# An Antibody Fv Against Pseudomonas TonB

A leucine on a β-strand of the Pseudomonas TonB protein lay beneath two heavy-chain loops of the starting antibody. Beside its strand ran a helix bearing charged side chains, which faced the light chain.

Target sequence: MLAHLQKYKKYPPGAQRSGKEGMNRLRFVVDGEGNVLSYELEGRSGNADLDRATLEMIRKAQPLPKPPADLLKNGSVELVAPFVYNIDKRRR

Starting Fv: VH: QVQLKQSGPGLVQPSQSLSITCTVSGFSLTSYIVHWVRQSPGKGLEWLGVIYNRGNTKYNTPFTSRLSINKDNSKSQVFFKMNSLQSNDTAIYYCARTIKFEPRVMAYWGQGTLVTVSA VL: DILLTQSPVILSVSPGERVSFSCRASQSVLDELHWYQQRTNGSPRLLIKYADELVDGIPSRFSGSGSGTDFTLSINSVESEDIADYYCQQVFSRPFTFGAGTKLELK

Predicted starting complex, target first:
Amino acid sequence: MLAHLQKYKKYPPGAQRSGKEGMNRLRFVVDGEGNVLSYELEGRSGNADLDRATLEMIRKAQPLPKPPADLLKNGSVELVAPFVYNIDKRRR
Amino acid sequence: QVQLKQSGPGLVQPSQSLSITCTVSGFSLTSYIVHWVRQSPGKGLEWLGVIYNRGNTKYNTPFTSRLSINKDNSKSQVFFKMNSLQSNDTAIYYCARTIKFEPRVMAYWGQGTLVTVSA
Amino acid sequence: DILLTQSPVILSVSPGERVSFSCRASQSVLDELHWYQQRTNGSPRLLIKYADELVDGIPSRFSGSGSGTDFTLSINSVESEDIADYYCQQVFSRPFTFGAGTKLELK
């Protein structure tokens, strides 16, 4: 699941260029077929471009990998995941 | 061709129940999400709730105690039921289908059902 | 609940003119905002999703812009068939809310 989402996560170029870093948290609900039934930012990063990037990621990454059947509750699973935006610290 | 056809207009007495059937064609209810929205003079367009492709629901908080949305996938029908209607529930009620993989994008709408709650 | 304020209440324009509709949110909704057209006796028709994405089948004279709290719908050359009410909707957080609408009429 999370490895799949990382393929769609994009560091916004303007935020990267201006050194903006942060972490947001996404709450989302996934059904047994990998459809995202709902999503919302539970915690914002303090930067609107980073928050928009996370929302764009979840919209474009569908369908997600099917959740394991034992995690489904009434046909879905609710997940809360952090998405971290860091600039590579190896500059030397 | 995607269509959502709603049962006809209704006159409802105060404290009675409202039932609307949304019959769909051109898609399967197992693959798409249906929202319900009403439009009234007092509050304009108002989101009421959603039924997901697997049948689970979410309702707008003020309606949680009196709203029930169900469906029958084999009949291509979504059922909207609201109890305890009052005069301020007079509105046009819509069902709306989403775009695939877009749970918040209501792209296809029924024709609407005018519901009048008598005084 | 997130309040959406649309202005003006009524736009009166001549055919061929450019027109813009304003929608302001009581808090940031990022780009999670949609625009609808509703003709007399018609159902809402989705025009723009996610602030600026034109929906398939909608004429290219329609466009959207903005993010955060301030959003604009534009028609670059109004046609008679564009006479309608126009609504914005936020889908950033439940309950999803709509603006009160702007009526477009021809002079």

All structures were computed, and the effect of each substitution was inferred from modelling rather than measured. Each step altered the best design so far, called the reference. The prefixes H: and L: mark the antibody's heavy and light chains, unprefixed residues belong to TonB, and numbering is sequential along each chain.

## Step 1. Heavy positions 53 and 101

Introducing H:p.Asn53Thr/H:p.Phe101Tyr gave much looser predicted binding. In the reference, H:Asn53 hydrogen-bonded to Asp31, while H:Phe101 lay against Gln62 and Pro63 and made a backbone hydrogen bond to Gln62. The variant could not be placed reliably, leaving the cause unclear.

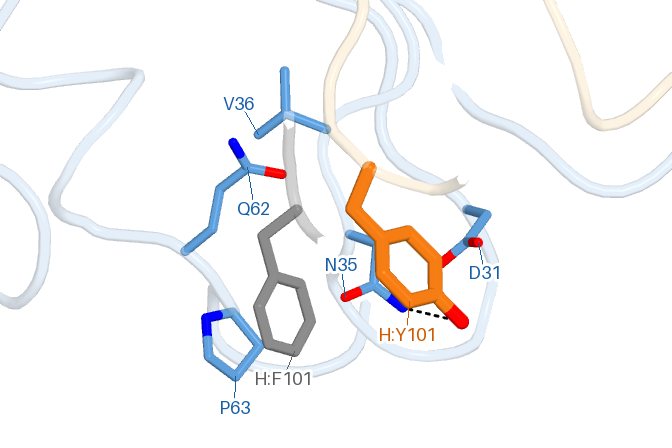
H:p.Phe101Tyr near Gln62 and Pro63, with the old side chain gray, the new one orange and target residues blue. The close-ups each come from a single predicted structure, whose polar contacts are dashed; the discussion ignores those that don't recur across predictions.

## Step 2. Heavy 52 and light 50

The H:p.Tyr52Ile/L:p.Tyr50Asn variant was predicted to outperform the reference by far, and replaced it. H:Tyr52 had rested on Leu37 alone, whereas isoleucine reached Val29, Leu37 and Ser38, suggesting that this largely hydrophobic strand surface suited a nonpolar partner. H:Asn53 gained a hydrogen bond to Ser76. L:Asn50 only grazed Arg59, against which the tyrosine had packed. Neither substitution could be credited separately.

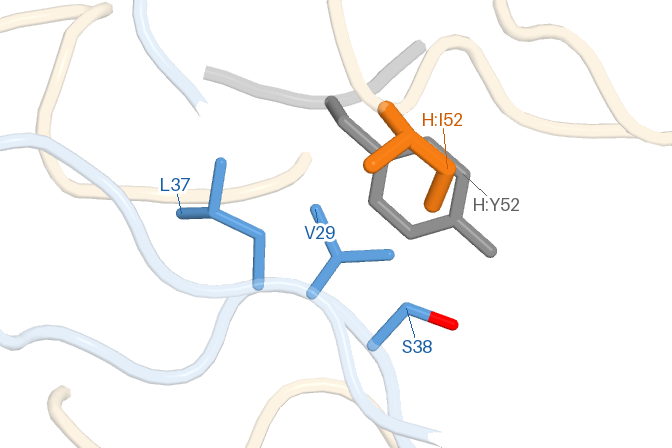
H:p.Tyr52Ile beside Val29, Leu37 and Ser38, with the old binder laid onto the new pose.

## Step 3. Heavy 53 and 101 revisited

With H:p.Asn53Thr/H:p.Phe101Tyr in the new background, modelled binding weakened sharply. H:Tyr101 reproduced the phenylalanine's contacts, but H:Thr53 gave up the hydrogen bond to Ser76 and merely brushed Leu37. That lost bond was a plausible cause in this setting.

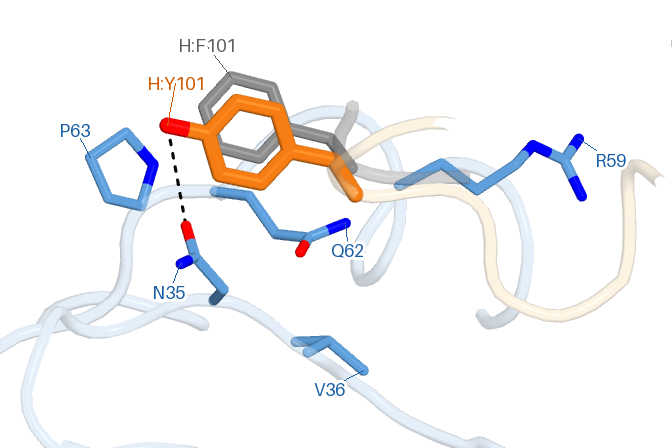
H:p.Phe101Tyr among Asn35, Arg59, Gln62 and Pro63.

## Step 4. Heavy 31 and 33

H:p.Ser31Thr/H:p.Ile33Lys greatly reduced predicted affinity. H:Ser31 had only skimmed Asp31 and Asn35, while H:Ile33 had packed against Leu37. No dependable pose emerged, although a charged lysine would be expected to make a poor neighbor for that leucine.

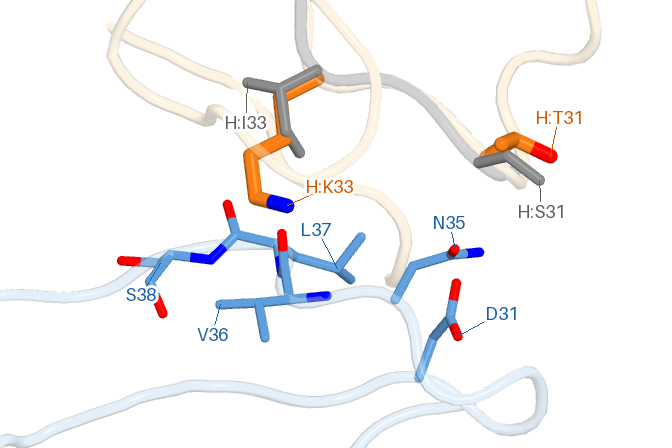
H:p.Ser31Thr/H:p.Ile33Lys near Asp31, Asn35 and Leu37, with the variant laid onto the earlier pose.

## Step 5. Heavy 103 and light 92

The computed change in binding for H:p.Pro103Glu/L:p.Phe92Trp was a large decrease. H:Pro103 had covered Leu37, Ser38 and Tyr39, and L:Phe92 had leaned on Arg44. The variant's position was uncertain, so either the new charge over the strand or the bulkier ring could have been responsible.

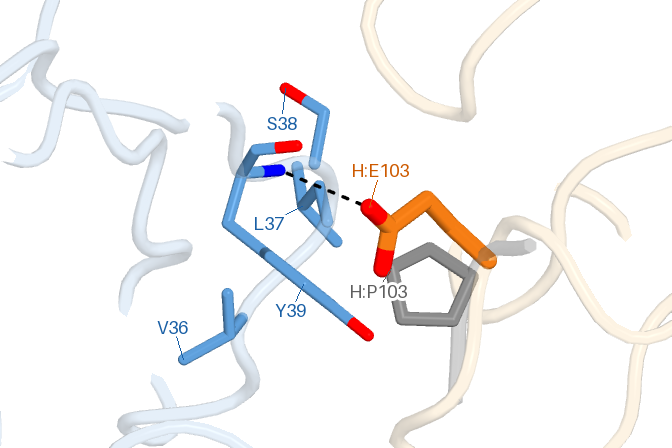
H:p.Pro103Glu beside Leu37, Ser38 and Tyr39.

## Step 6. Heavy 33 and light 30

Placed in the reference, H:p.Ile33Ala/L:p.Leu30Ile shifted predicted binding very unfavorably. The original side chains had contacted Leu37 on the strand and Ala48 and Asp51 on the helix, respectively. Shortening one and moving the branch point of the other may have spoiled both fits, but the model offered no trustworthy pose to check.

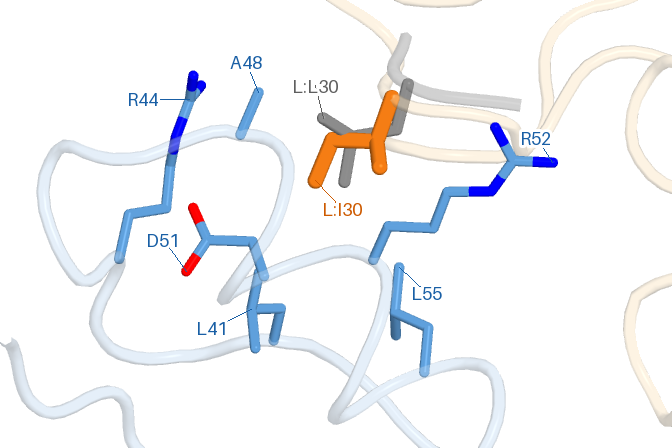
L:p.Leu30Ile near Ala48, Asp51 and Leu55.

## Step 7. Heavy 52 and 101

Introducing H:p.Ile52Tyr/H:p.Phe101Arg gave looser predicted binding. H:Tyr52 kept Ser38 and hydrogen-bonded to Glu40 but left Val29 and Leu37. H:Arg101 retained the Gln62 and Pro63 contacts and added a hydrogen bond to Asn35. The pose shifted, pulling H:Ile33 off Leu37 and L:Leu30 off the helix. The new polar bonds apparently did not repay the lost packing.

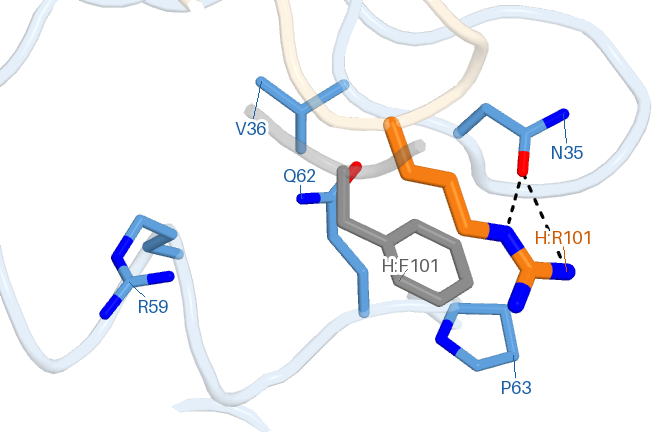
H:p.Phe101Arg beside Asn35, Gln62 and Pro63.

## Step 8. Heavy 33 and light 32

The H:p.Ile33Glu/L:p.Glu32Phe variant was predicted to underperform the reference badly. H:Glu33 exchanged packing on Leu37 for a hydrogen bond to Ser38. L:Phe32 lay against Leu55 and Arg59 but could not form the glutamate's salt bridge to that arginine. The antibody moved, and L:Leu30 and L:Asp31 lost packing on the helix. Each substitution had plausibly put the wrong polarity against its patch.

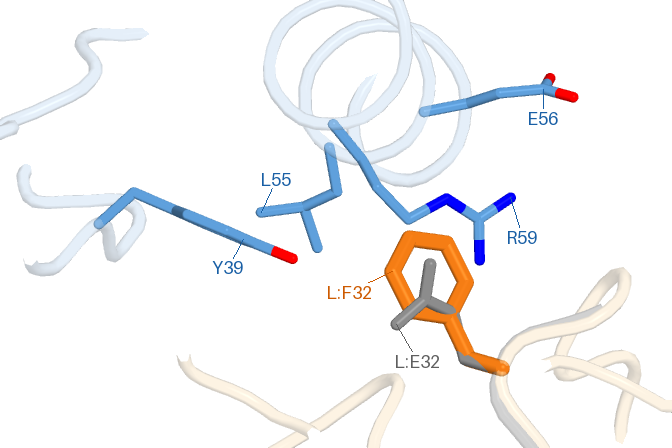
L:p.Glu32Phe near Tyr39, Leu55 and Arg59, with the old binder laid onto the new pose.

## Step 9. Heavy 101 and 104

With H:p.Phe101Tyr/H:p.Arg104His, modelled binding improved, and the variant became the reference. H:Tyr101 preserved the Gln62 and Pro63 contacts. H:His104, like the arginine, packed against Tyr39 and hydrogen-bonded to its backbone. The gains lay in the light chain, where L:Glu32 now packed on Tyr39 and L:Phe92 on Leu41, perhaps because the shorter histidine allowed closer seating. Tyrosine at H:101 was evidently tolerated, which pointed toward H:Thr53 as the difficulty in steps 1 and 3.

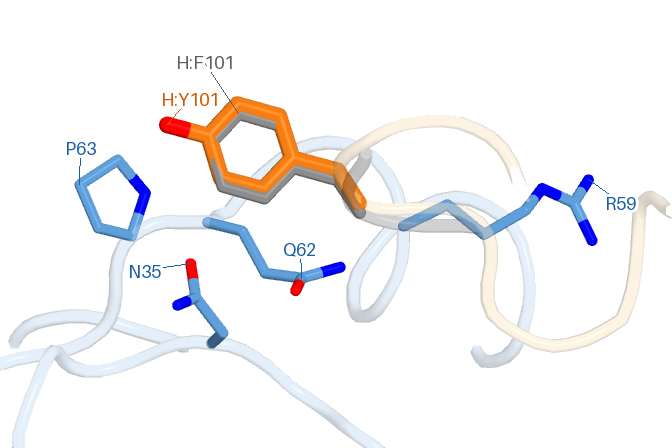
H:p.Phe101Tyr near Asn35, Gln62 and Pro63.

## Step 10. Heavy 103 and light 50

H:p.Pro103Ala/L:p.Asn50Gly was roughly neutral for predicted affinity, so the reference stood. H:Ala103 kept only Leu37 of the proline's three partners, and L:Gly50 gave up a faint touch on Arg59. L:Asp31 lost its salt bridge to Arg59, and L:Glu32 its hold on Tyr39. The contacts did not explain why these losses cost so little.

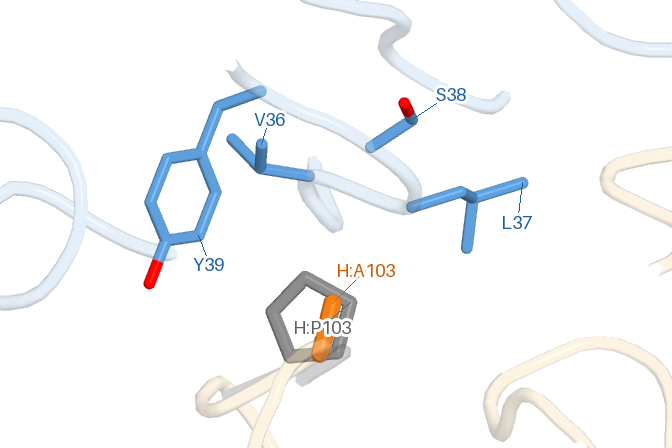
H:p.Pro103Ala beside Leu37, Ser38 and Tyr39.

## Step 11. Heavy 31 and 54, light 31

The computed change in binding for H:p.Ser31Ala/H:p.Arg54Lys/L:p.Asp31Glu was negligible, and the variant was set aside. H:Ala31 remained peripheral, and H:Lys54 kept the arginine's packing and backbone hydrogen bond with Asn74. The longer L:Glu31 formed its salt bridge with Arg52 instead of Arg59, suggesting that either helix arginine could serve an acid here.

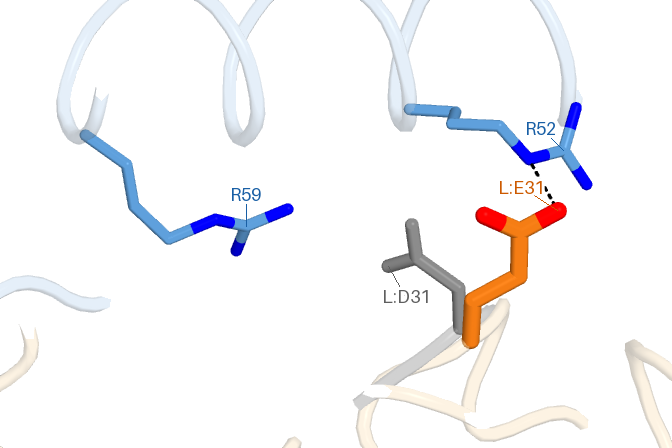
L:p.Asp31Glu with Arg52 and Arg59.

## Step 12. Heavy 102 and light 50

Placed in the reference, H:p.Glu102Asp/L:p.Asn50Ala left predicted binding about where it was, and was not retained. H:Glu102 had scarcely reached Arg59, whereas aspartate formed a salt bridge with it and a hydrogen bond to Tyr39. L:Ala50 made no lasting contact, and L:Glu32 stopped packing on Tyr39. Arg59 already had acidic partners, so another may have added little.

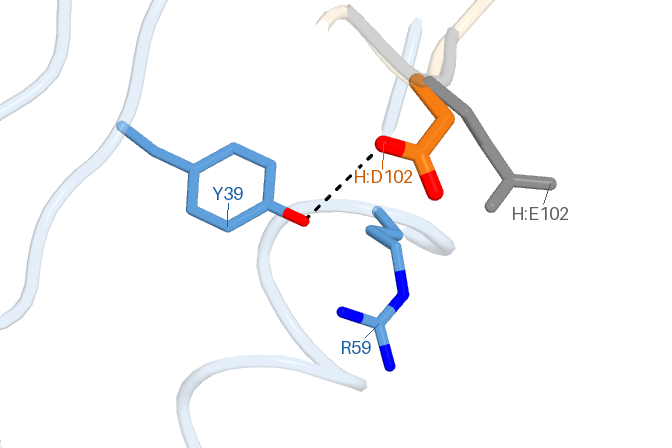
H:p.Glu102Asp with Tyr39 and Arg59.

## Step 13. Light 50 and 92

Introducing L:p.Asn50Tyr/L:p.Phe92Ile gave tighter predicted binding, and both substitutions were carried forward. The restored L:Tyr50 packed on Arg59, as aromatic rings often do against arginine. L:Ile92 only brushed Leu41, Arg44 and Leu55, where phenylalanine had packed. The L:Asp31 bridge to Arg59 and the L:Glu32 contacts with Tyr39 disappeared, so the contacts explained the gain poorly. Tyrosine's successful return hinted that step 2 had owed more to H:Ile52.

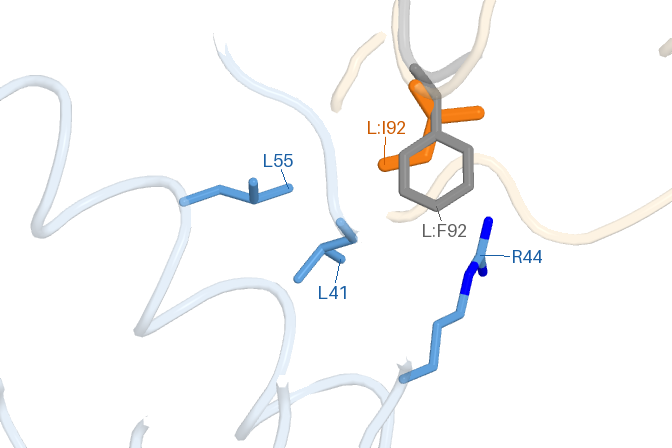
L:p.Phe92Ile near Leu41, Arg44 and Leu55.

## Step 14. Heavy 53 and light 92

The H:p.Asn53Gln/L:p.Ile92Val variant was predicted to underperform the reference. H:Asn53 had hydrogen-bonded to Ser76 and the Asn74 backbone, and the longer glutamine made neither bond. H:Ile52 also lost Val29 and Ser38, and H:Arg54 its backbone bond to Asn74. L:Val92 remained marginal, so the loosened CDR-H2 loop seemed the likelier cause.

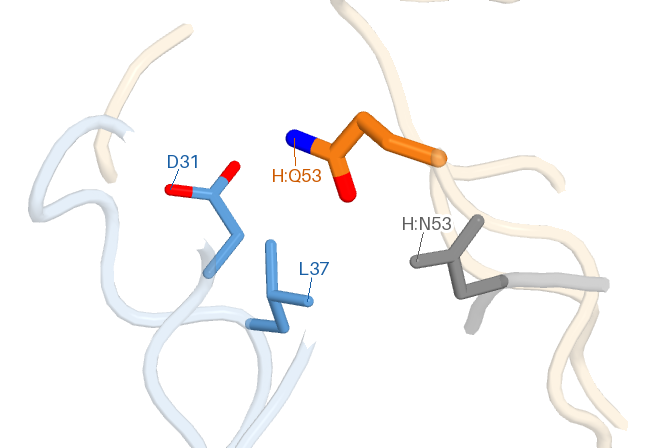
H:p.Asn53Gln near Asp31 and Leu37, with the old binder laid onto the new pose.

## Step 15. Heavy 52, 53 and 54

With H:p.Ile52Phe/H:p.Asn53Thr/H:p.Arg54Gly, modelled binding improved, and the variant became the reference. H:Phe52 kept Val29, Leu37 and Ser38. H:Thr53 hydrogen-bonded to Asp31 in place of Asn74 and Ser76, and H:Gly54 only skimmed Asn74 and Gly75. The unchanged H:Asn56 took over the vacated loop, bonding to Asn74, Ser76 and the Lys73 backbone, although H:His104 lost its bond to Tyr39. Glycine's flexibility may have permitted this rearrangement, which would explain why threonine fared differently beside H:Arg54.

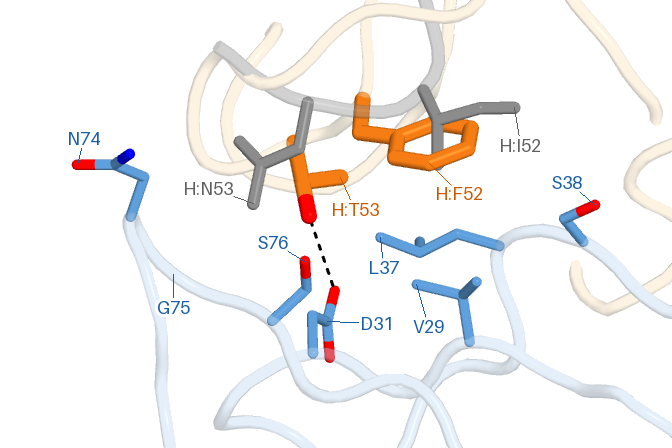
H:p.Ile52Phe/H:p.Asn53Thr near Val29, Asp31, Leu37 and Ser76.

## The resulting design and its site

The best design combined steps 2, 9, 13 and 15, amounting to H:p.Tyr52Phe/H:p.Asn53Thr/H:p.Arg54Gly/H:p.Phe101Tyr/H:p.Arg104His/L:p.Phe92Ile. Its interface was modelled with confidence, and its predicted binding far exceeded that of the starting Fv.

Final Fv: VH: QVQLKQSGPGLVQPSQSLSITCTVSGFSLTSYIVHWVRQSPGKGLEWLGVIFTGGNTKYNTPFTSRLSINKDNSKSQVFFKMNSLQSNDTAIYYCARTIKYEPHVMAYWGQGTLVTVSA VL: DILLTQSPVILSVSPGERVSFSCRASQSVLDELHWYQQRTNGSPRLLIKYADELVDGIPSRFSGSGSGTDFTLSINSVESEDIADYYCQQVISRPFTFGAGTKLELK

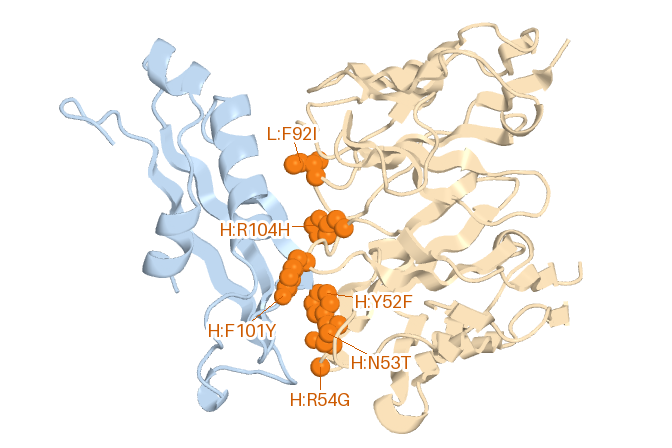
The final complex, with TonB pale blue, the antibody pale orange and side chains differing from the start as orange spheres.

The predictions favored nonpolar cover over Leu37, supplied by isoleucine at H:33, isoleucine or phenylalanine at H:52, and proline or alanine at H:103. They also favored an aromatic ring at H:101 against Gln62 and Pro63, and histidine at H:104 against Tyr39. CDR-H2 did best when hydrogen-bonded to the Asn74–Ser76 region, through either H:Asn53 or H:Asn56.

Along the helix, the best design kept leucine at L:30, acids at L:31 and L:32 for Arg52 and Arg59, and tyrosine at L:50 against Arg59. H:Lys58 paired with Glu78, though that position was never varied.

Because substitutions always came in groups, the cautions remained inferences. The predictions argued against charge at H:33 or H:103, shrinking H:33, removing the L:32 acid, and changing H:Asn53 without another partner for its target loop. Extra polar bonds did not compensate when packing on Leu37 was lost.